Designing a minibinder against a Bacillales glyoxalase family protein

The target is a glyoxalase/bleomycin resistance protein/dioxygenase from Bacillales. The site of interest spans several strands and their neighbouring loops.

Target sequence: MGKIKGSSIILLVKDIIQSSEFYRDLLGFDYEEIGLDEMKHVHVSRDQLTFILHPASKSADVRPLSSLQGGPQWDAFAYSDTIDLLFNEFKAKDVEIVYGLYLDPHWNEFAIRDRDGYVIAFGGKASN

Starting minibinder, 92 residues: GKKITFIEQVGADSVLIIMGGNMIPVFLDEKENKVYAFARDLNSNKAEHPKKVEVDKKLADELIEQFRKVIESGKVSEEAAELLEKMIKVLQ

Backbone model:
Amino acid sequence: MGKIKGSSIILLVKDIIQSSEFYRDLLGFDYEEIGLDEMKHVHVSRDQLTFILHPASKSADVRPLSSLQGGPQWDAFAYSDTIDLLFNEFKAKDVEIVYGLYLDPHWNEFAIRDRDGYVIAFGGKASN
Amino acid sequence: GKKITFIEQVGADSVLIIMGGNMIPVFLDEKENKVYAFARDLNSNKAEHPKKVEVDKKLADELIEQFRKVIESGKVSEEAAELLEKMIKVLQ
Repeated sequence: MGKIKGSSIILLVKDIIQSSEFYRDLLGFDYEEIGLDEMKHVHVSRDQLTFILHPASKSADVRPLSSLQGGPQWDAFAYSDTIDLLFNEFKAKDVEIVYGLYLDPHWNEFAIRDRDGYVIAFGGKASN
Repeated sequence: GKKITFIEQVGADSVLIIMGGNMIPVFLDEKENKVYAFARDLNSNKAEHPKKVEVDKKLADELIEQFRKVIESGKVSEEAAELLEKMIKVLQ
């Protein structure tokens, strides 16, 4: 029987260059341009988190689920054992913090908003 | 009762479940001999941090049932199974 080795979620973005730069420069992701038709897709990744950024035909088509009436509070959720360090990194880069930093001995959490309005939450343990 | 799905162990004393479509961390406080959950108010239109609440009796019975099924499935690590057993003992 075969195995599934991973996944990546596609995000529609308003400006593929600016969004790629946001993930690289502010969130510390690596990126790779994919496709021969001038930036059709950009893969951004950091550790185990990956997104495929896809340019929207119209800006109005970019509608994060977290922005919809009755929608979820986040568009993505990532886990980390160093939530406090990650928060400090993003705050130092002036990334928009949606909420947090929430600190508790058993669960720590914050959320950011990216350039297109996608809300990404990070939760887990703080560093020792 | 609501459907509860065990997802994974996320720390030495913490697991993640799905309940009512919500992803909820649940943890064991061995010192207090209690199990807590980090609950969210999904009727709020605000993204905000969860609230730490003690698991009540009805939720406890539902968690015990699901955790026993997960342990019996054999599809979790020995460490996760041990944590779930400890949580069951506290919740009983």

All structures and binding effects here are computed, and would need experiments to confirm them. Each design mutates the working design, meaning the best binder so far, and is compared with it. Mutated residues always belong to the binder.

Q: The starting design has no reliable placement on the target, so its contacts are unknown. What verdict would you give Pro25Ser in strand 3 together with Phe38Ile in strand 4?

A: Unfavourable; predicted binding goes down. The variant cannot be placed reliably either, and neither mutation can be singled out from this pair. The start remains the working design.

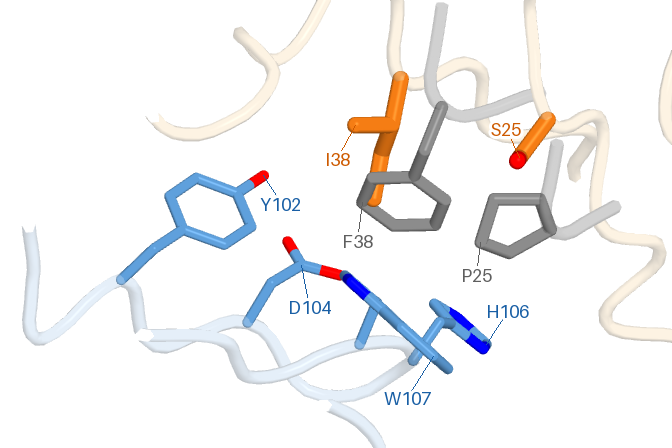
Pro25Ser and Phe38Ile, with old side chains gray, new ones orange, and target Tyr102, Asp104, His106 and Trp107 blue. Dashes in these pictures mark polar contacts in a single prediction; the discussion ignores those that don't recur across predictions.

Q: How would you describe the impact of Pro50Lys, in a binder loop?

A: Negative, by prediction, so it is dropped. Proline restricts the backbone and may help shape this loop, though there are no dependable contacts to support that reading.

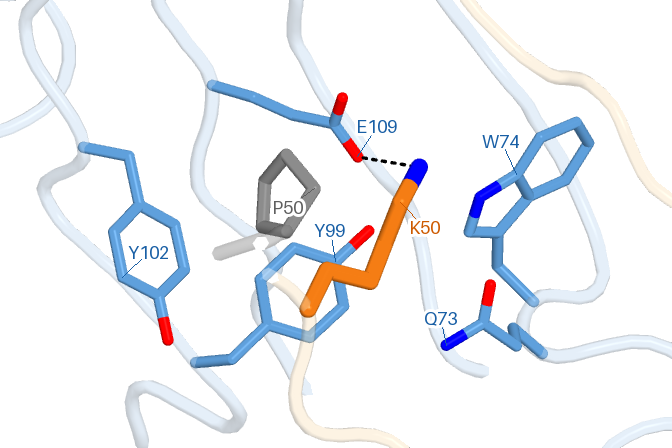
Pro50Lys, with the old binder laid onto the new pose and target Gln73, Trp74, Tyr99 and Tyr102 drawn.

Q: Would the loop mutations Pro50Phe and Lys52His together be a gain or a loss?

A: A predicted loss, and neither is kept. The binding mode stays uncertain. Losing the proline's stiffness or the lysine's positive charge could each contribute.

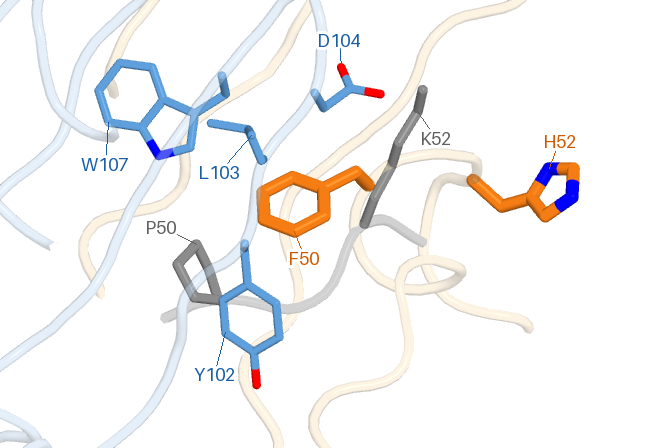
Pro50Phe and Lys52His, with the old binder overlaid on the new pose, alongside target Tyr102, Asp104 and Trp107.

Q: Is His49Phe with Lys52Tyr, in the same loop, bad news for binding?

A: Yes, modelled binding suffers, and the pair is set aside. Two large aromatic side chains fail to settle the binder on the target, and their separate effects are unknown.

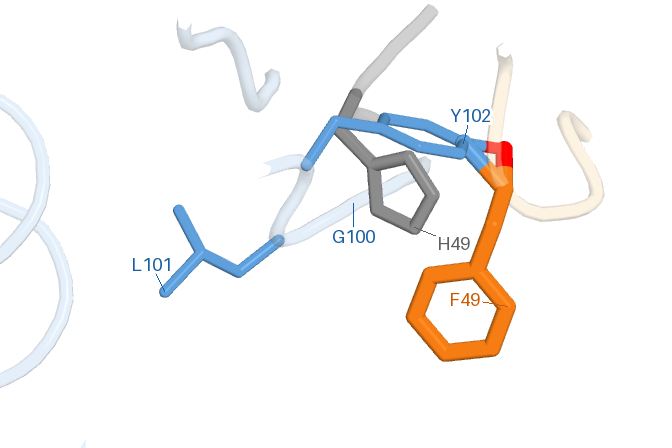
His49Phe, with the old binder superimposed on the new pose, alongside target Gly100, Leu101 and Tyr102.

Q: Is the binder worse than the working design after Phe27Thr in strand 3 and Phe38Lys in strand 4?

A: Yes, it is predicted to bind worse, so both are discarded. Removing two rings may strip useful nonpolar surface from the sheet, but no trustworthy pose confirms this.

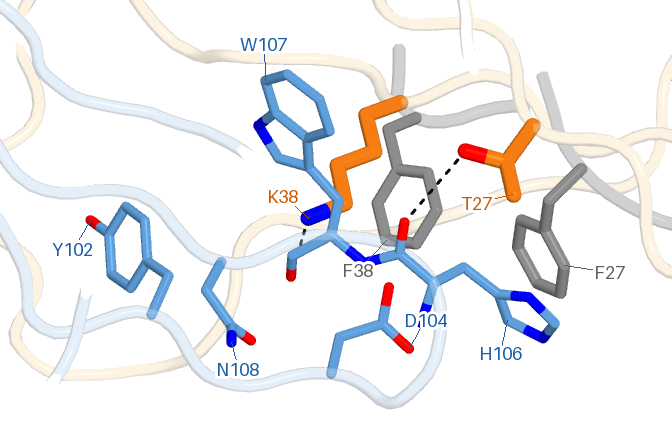
Phe27Thr and Phe38Lys, with target Tyr102, Asp104, His106 and Trp107.

Q: Does Glu48Phe, which trades a loop acid for an aromatic ring, improve, impair or maintain binding?

A: It likely impairs it, by the computed estimate. Glu48 stays, and no contacts are available to explain the result.

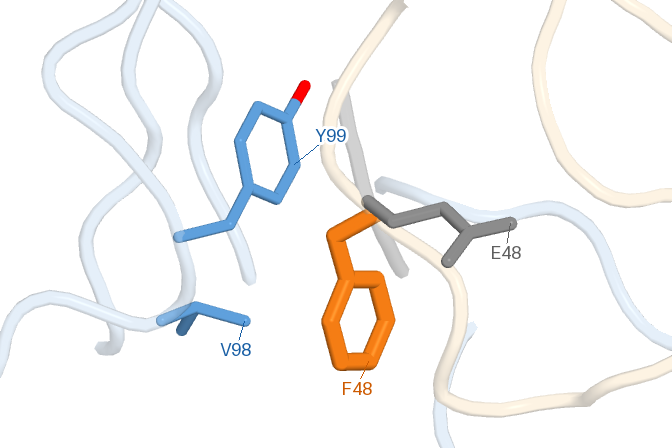
Glu48Phe, with target Val98 and Tyr99.

Q: What is your verdict on His49Lys, in the loop?

A: Unfavourable; expected binding falls, and His49 stays. A flexible, charged chain may be a poor substitute for a compact polar ring, although the placement is too uncertain to tell.

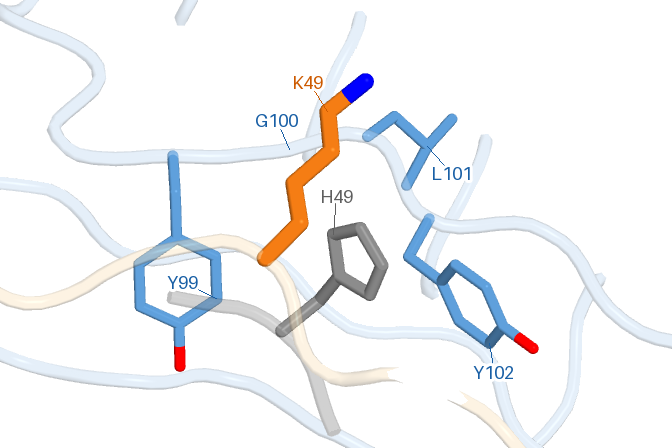
His49Lys, with target Tyr99, Gly100, Leu101 and Tyr102.

Q: How would you describe the impact of Phe38Ile alone, in strand 4?

A: Most likely negative, the prediction says, and it is not kept. The pose is still unresolved. Since isoleucine is also nonpolar, the ring's size or flatness may be what matters.

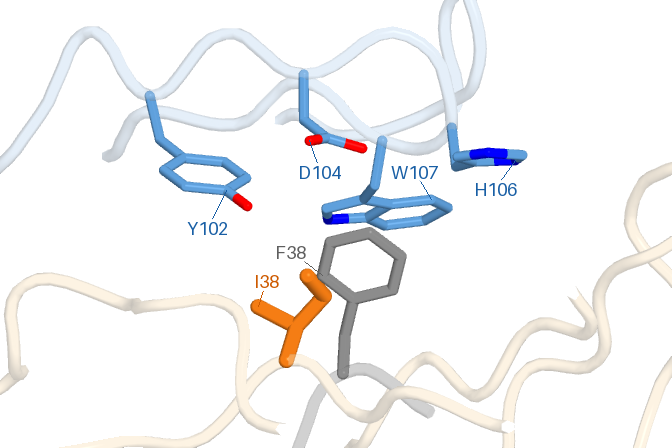
Phe38Ile, with target Tyr102, Asp104, His106 and Trp107.

Q: Would Ala47Ile, which enlarges a small loop residue, be a gain or a loss?

A: A computed loss, so alanine remains. The loop may have little room for a branched side chain, but without a firm pose that is a guess.

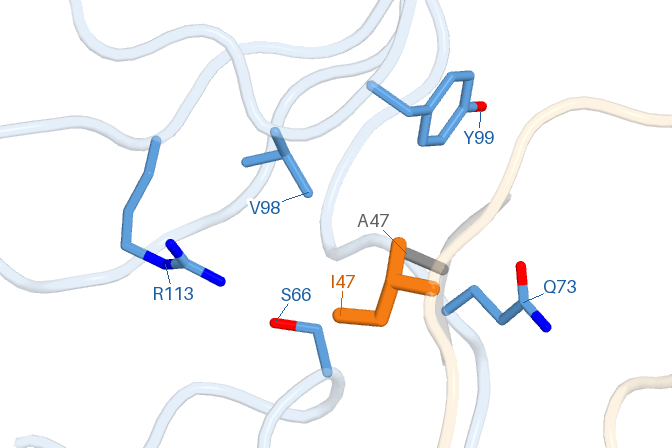
Ala47Ile, with target Gln73, Val98, Tyr99 and Arg113.

Q: Is Arg40Gln, in strand 4, bad news?

A: Yes, predicted binding suffers, and Arg40 is retained. Glutamine is shorter and uncharged, so reach or charge may count here, though neither version gives dependable contacts.

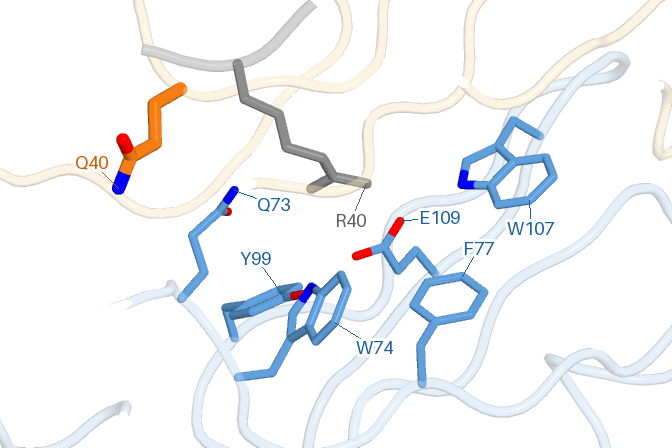
Arg40Gln, with target Trp74, Phe77, Trp107 and Glu109.

Q: Do Phe38Tyr and Asp41Glu, both in strand 4, make a worse binder than the working design?

A: Yes, it is modelled to bind worse, and both are dropped. One adds a hydroxyl and the other a methylene, and nothing shows which is responsible.

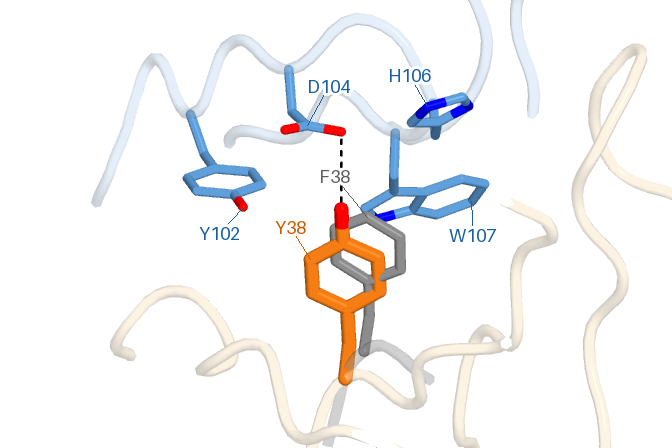
Phe38Tyr, with target Tyr102, Asp104, His106 and Trp107.

Q: Would you estimate that the loop mutation Glu48Leu improves, impairs or maintains binding?

A: It is expected to impair it, so it is not adopted. As with phenylalanine, a nonpolar side chain seems ill suited here, for reasons the uncertain structure cannot reveal.

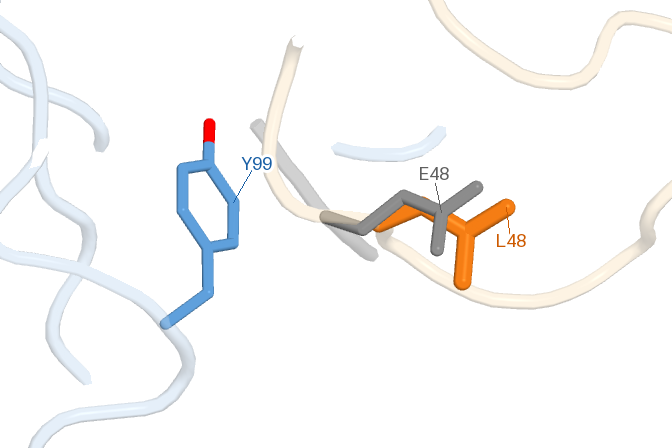
Glu48Leu, with target Tyr99.

Q: What verdict would you give Glu48Tyr, which puts a ring with a hydroxyl at the same position?

A: Unfavourable; computed binding goes down, and the start is still the working design. No settled pose emerges, but the pattern suggests that this position prefers a flexible polar side chain.

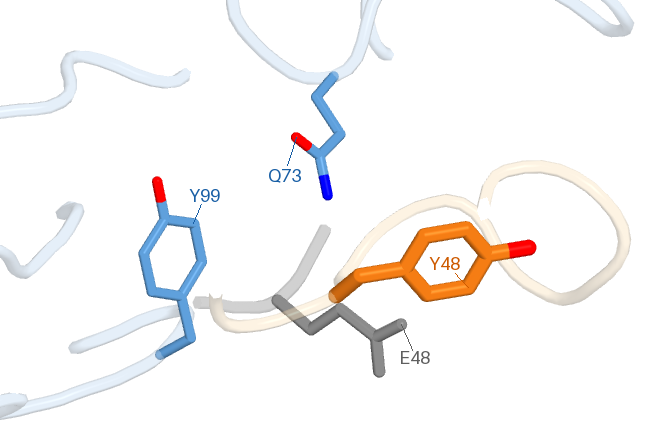
Glu48Tyr, with target Gln73 and Tyr99.

Q: Binder Leu16 sits in strand 2, its contacts unknown. How would you describe the impact of Leu16Met?

A: Positive, by prediction, and this becomes the working design. The binder now has a credible placement, with Met16 resting against target Tyr79 and Trp107. Unbranched and flexible, methionine probably adapts to those rings better than leucine does.

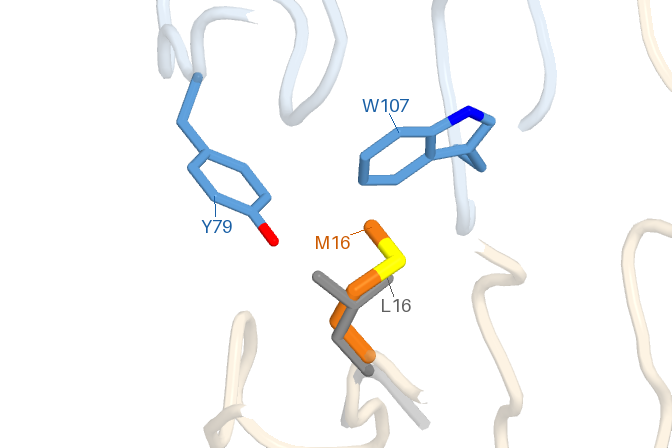
Leu16Met, with target Tyr79 and Trp107.

Q: Binder Pro25, in strand 3, lies against target Trp107. Would Pro25Ala be a gain or a loss?

A: A large predicted gain, and it is carried forward. Ala25 still meets Trp107. Binder Phe27 now reaches target Lys125, and binder Asp29 contacts and hydrogen bonds to target His106. Meanwhile binder Glu8 leaves target Tyr79, binder Ala47 leaves target Gln73, and binder Asn45 loses its hydrogen bond to target Gln69.

Proline lacks a backbone NH and fits strands poorly, so its removal may let strand 3 sit better. Serine also removes it, but appears only in the starting background with Phe38Ile, which is unfavourable by itself.

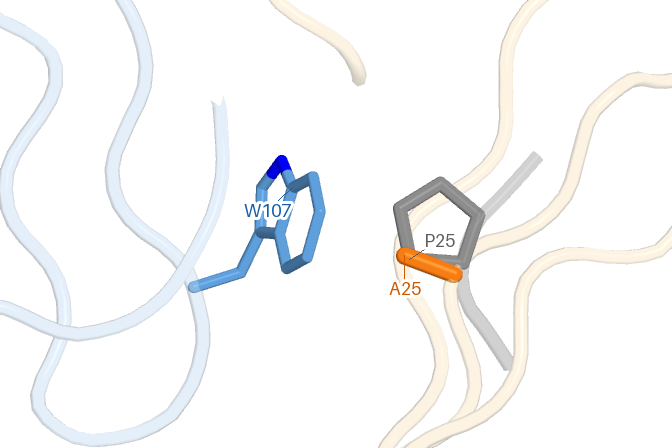
Pro25Ala, with target Trp107.

Q: Binder Leu42, in a loop, leans on target Trp74. Is Leu42Gly bad news?

A: Yes, expected binding suffers, and Leu42 stays. Glycine makes no lasting contact with the target. Binder Met16 and Met23 also lose target Phe77, and binder Phe38 loses target Tyr102, suggesting that the leucine steadies the wider interface.

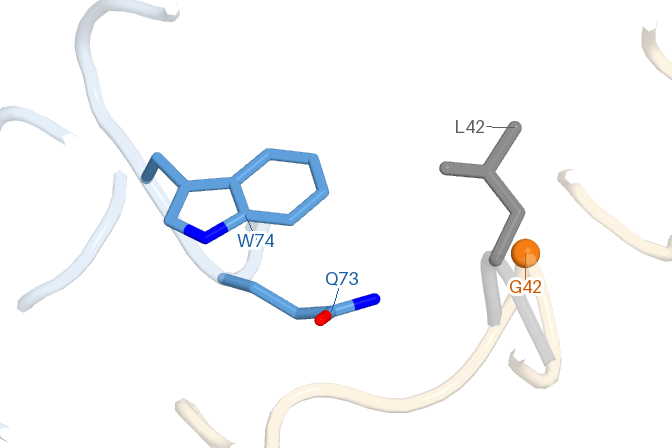
Leu42Gly, with target Gln73 and Trp74.

Q: Binder Val10 in strand 1 touches target Tyr79, and binder Tyr36 in strand 4 touches target His106. Is the binder worse after Val10Ile and Tyr36Asn?

A: Yes, it is predicted to bind far worse, and neither is kept. It no longer has a reliable placement. Losing the ring against His106, crowding Tyr79, or both could be the cause.

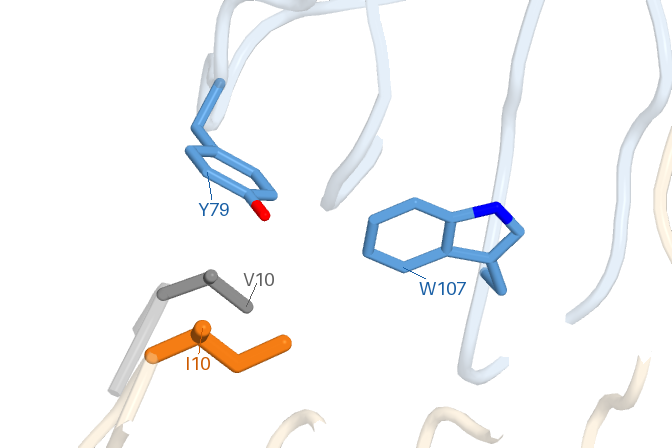
Val10Ile, with target Tyr79 and Trp107.

Q: Binder Glu48 only grazes target Gln73, Tyr99 and Glu109 from its loop. Does Glu48Gln improve, impair or maintain binding?

A: It likely maintains predicted binding, and the working design keeps Glu48. Glutamine brushes the same residues. The charge seems dispensable when shape and polarity are preserved, though the more hydrophobic replacements are tested only in the starting background.

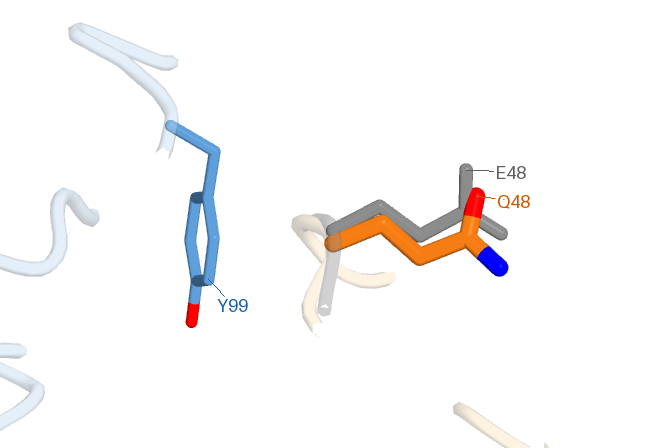
Glu48Gln, with target Tyr99.

Q: Binder Phe27 in strand 3 contacts target His106 and Lys125, while binder Asn45, in a loop, skims target Gly70, Gly71 and Gln73. What verdict would you give Phe27Val with Asn45Lys?

A: Strongly favourable; predicted binding rises a great deal, and both join the working design. Val27 keeps His106 but gives up Lys125, and Lys45 only brushes target Gln69 and Gly70. These contacts do not explain the gain. Valine's preference for strands or lysine's charge might help, but neither mutation can be credited alone.

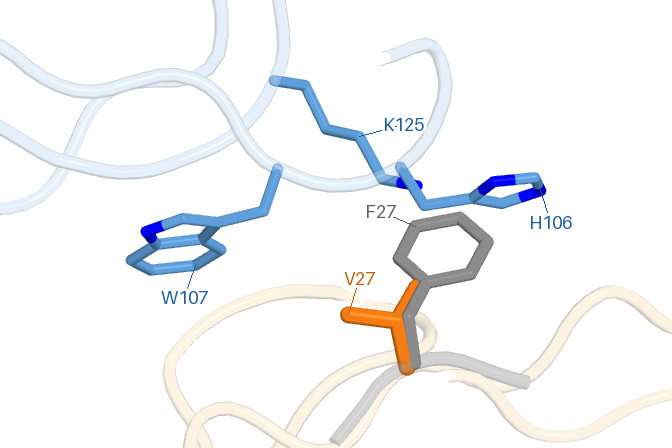
Phe27Val, with target His106, Trp107 and Lys125.

The best design overall carries Leu16Met, Pro25Ala, Phe27Val and Asn45Lys. It is predicted to bind far better than the start, with a confidently modelled interface.

Final sequence: GKKITFIEQVGADSVMIIMGGNMIAVVLDEKENKVYAFARDLNSKKAEHPKKVEVDKKLADELIEQFRKVIESGKVSEEAAELLEKMIKVLQ

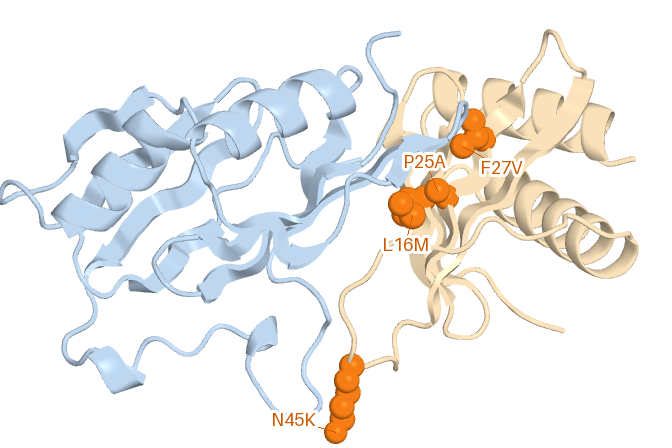
The final complex, with the target pale blue, the binder pale orange, and side chains that differ from the start as orange spheres.

The predictions favour a binder sheet that lays nonpolar side chains over the target's aromatic rings. Target Trp107 is central, meeting binder Val10, the flexible Met16, the small Ala25 and Phe38. Val10 also covers target Tyr79, binder Met16 and Met23 cover target Phe77, and binder Met23 and Leu42 cover target Trp74. Phe38 extends to target Tyr102, Asp104 and His106, and binder Val27 and Tyr36 also rest on His106. In the binder loop, Ala47 and His49 lie against target Tyr99.

Matching polar groups complete the modelled interface. Binder Asp13, Arg40 and Lys52 form salt bridges with target Lys125, Glu109 and Asp104, respectively. Binder Asp29 hydrogen bonds to target His106, and a backbone hydrogen bond links binder Asp41 with target Gln73. Of these, only Arg40 is mutated on its own.

The predictions therefore favour methionine at binder position 16, alanine over proline at 25, and Val27 paired with Lys45. They argue against removing the Leu42 side chain or combining Val10Ile with Tyr36Asn. More tentatively, because those comparisons lack reliable poses, they favour keeping Phe38, Arg40, His49 and Pro50, keeping position 47 small, and avoiding bulky hydrophobic residues at 48.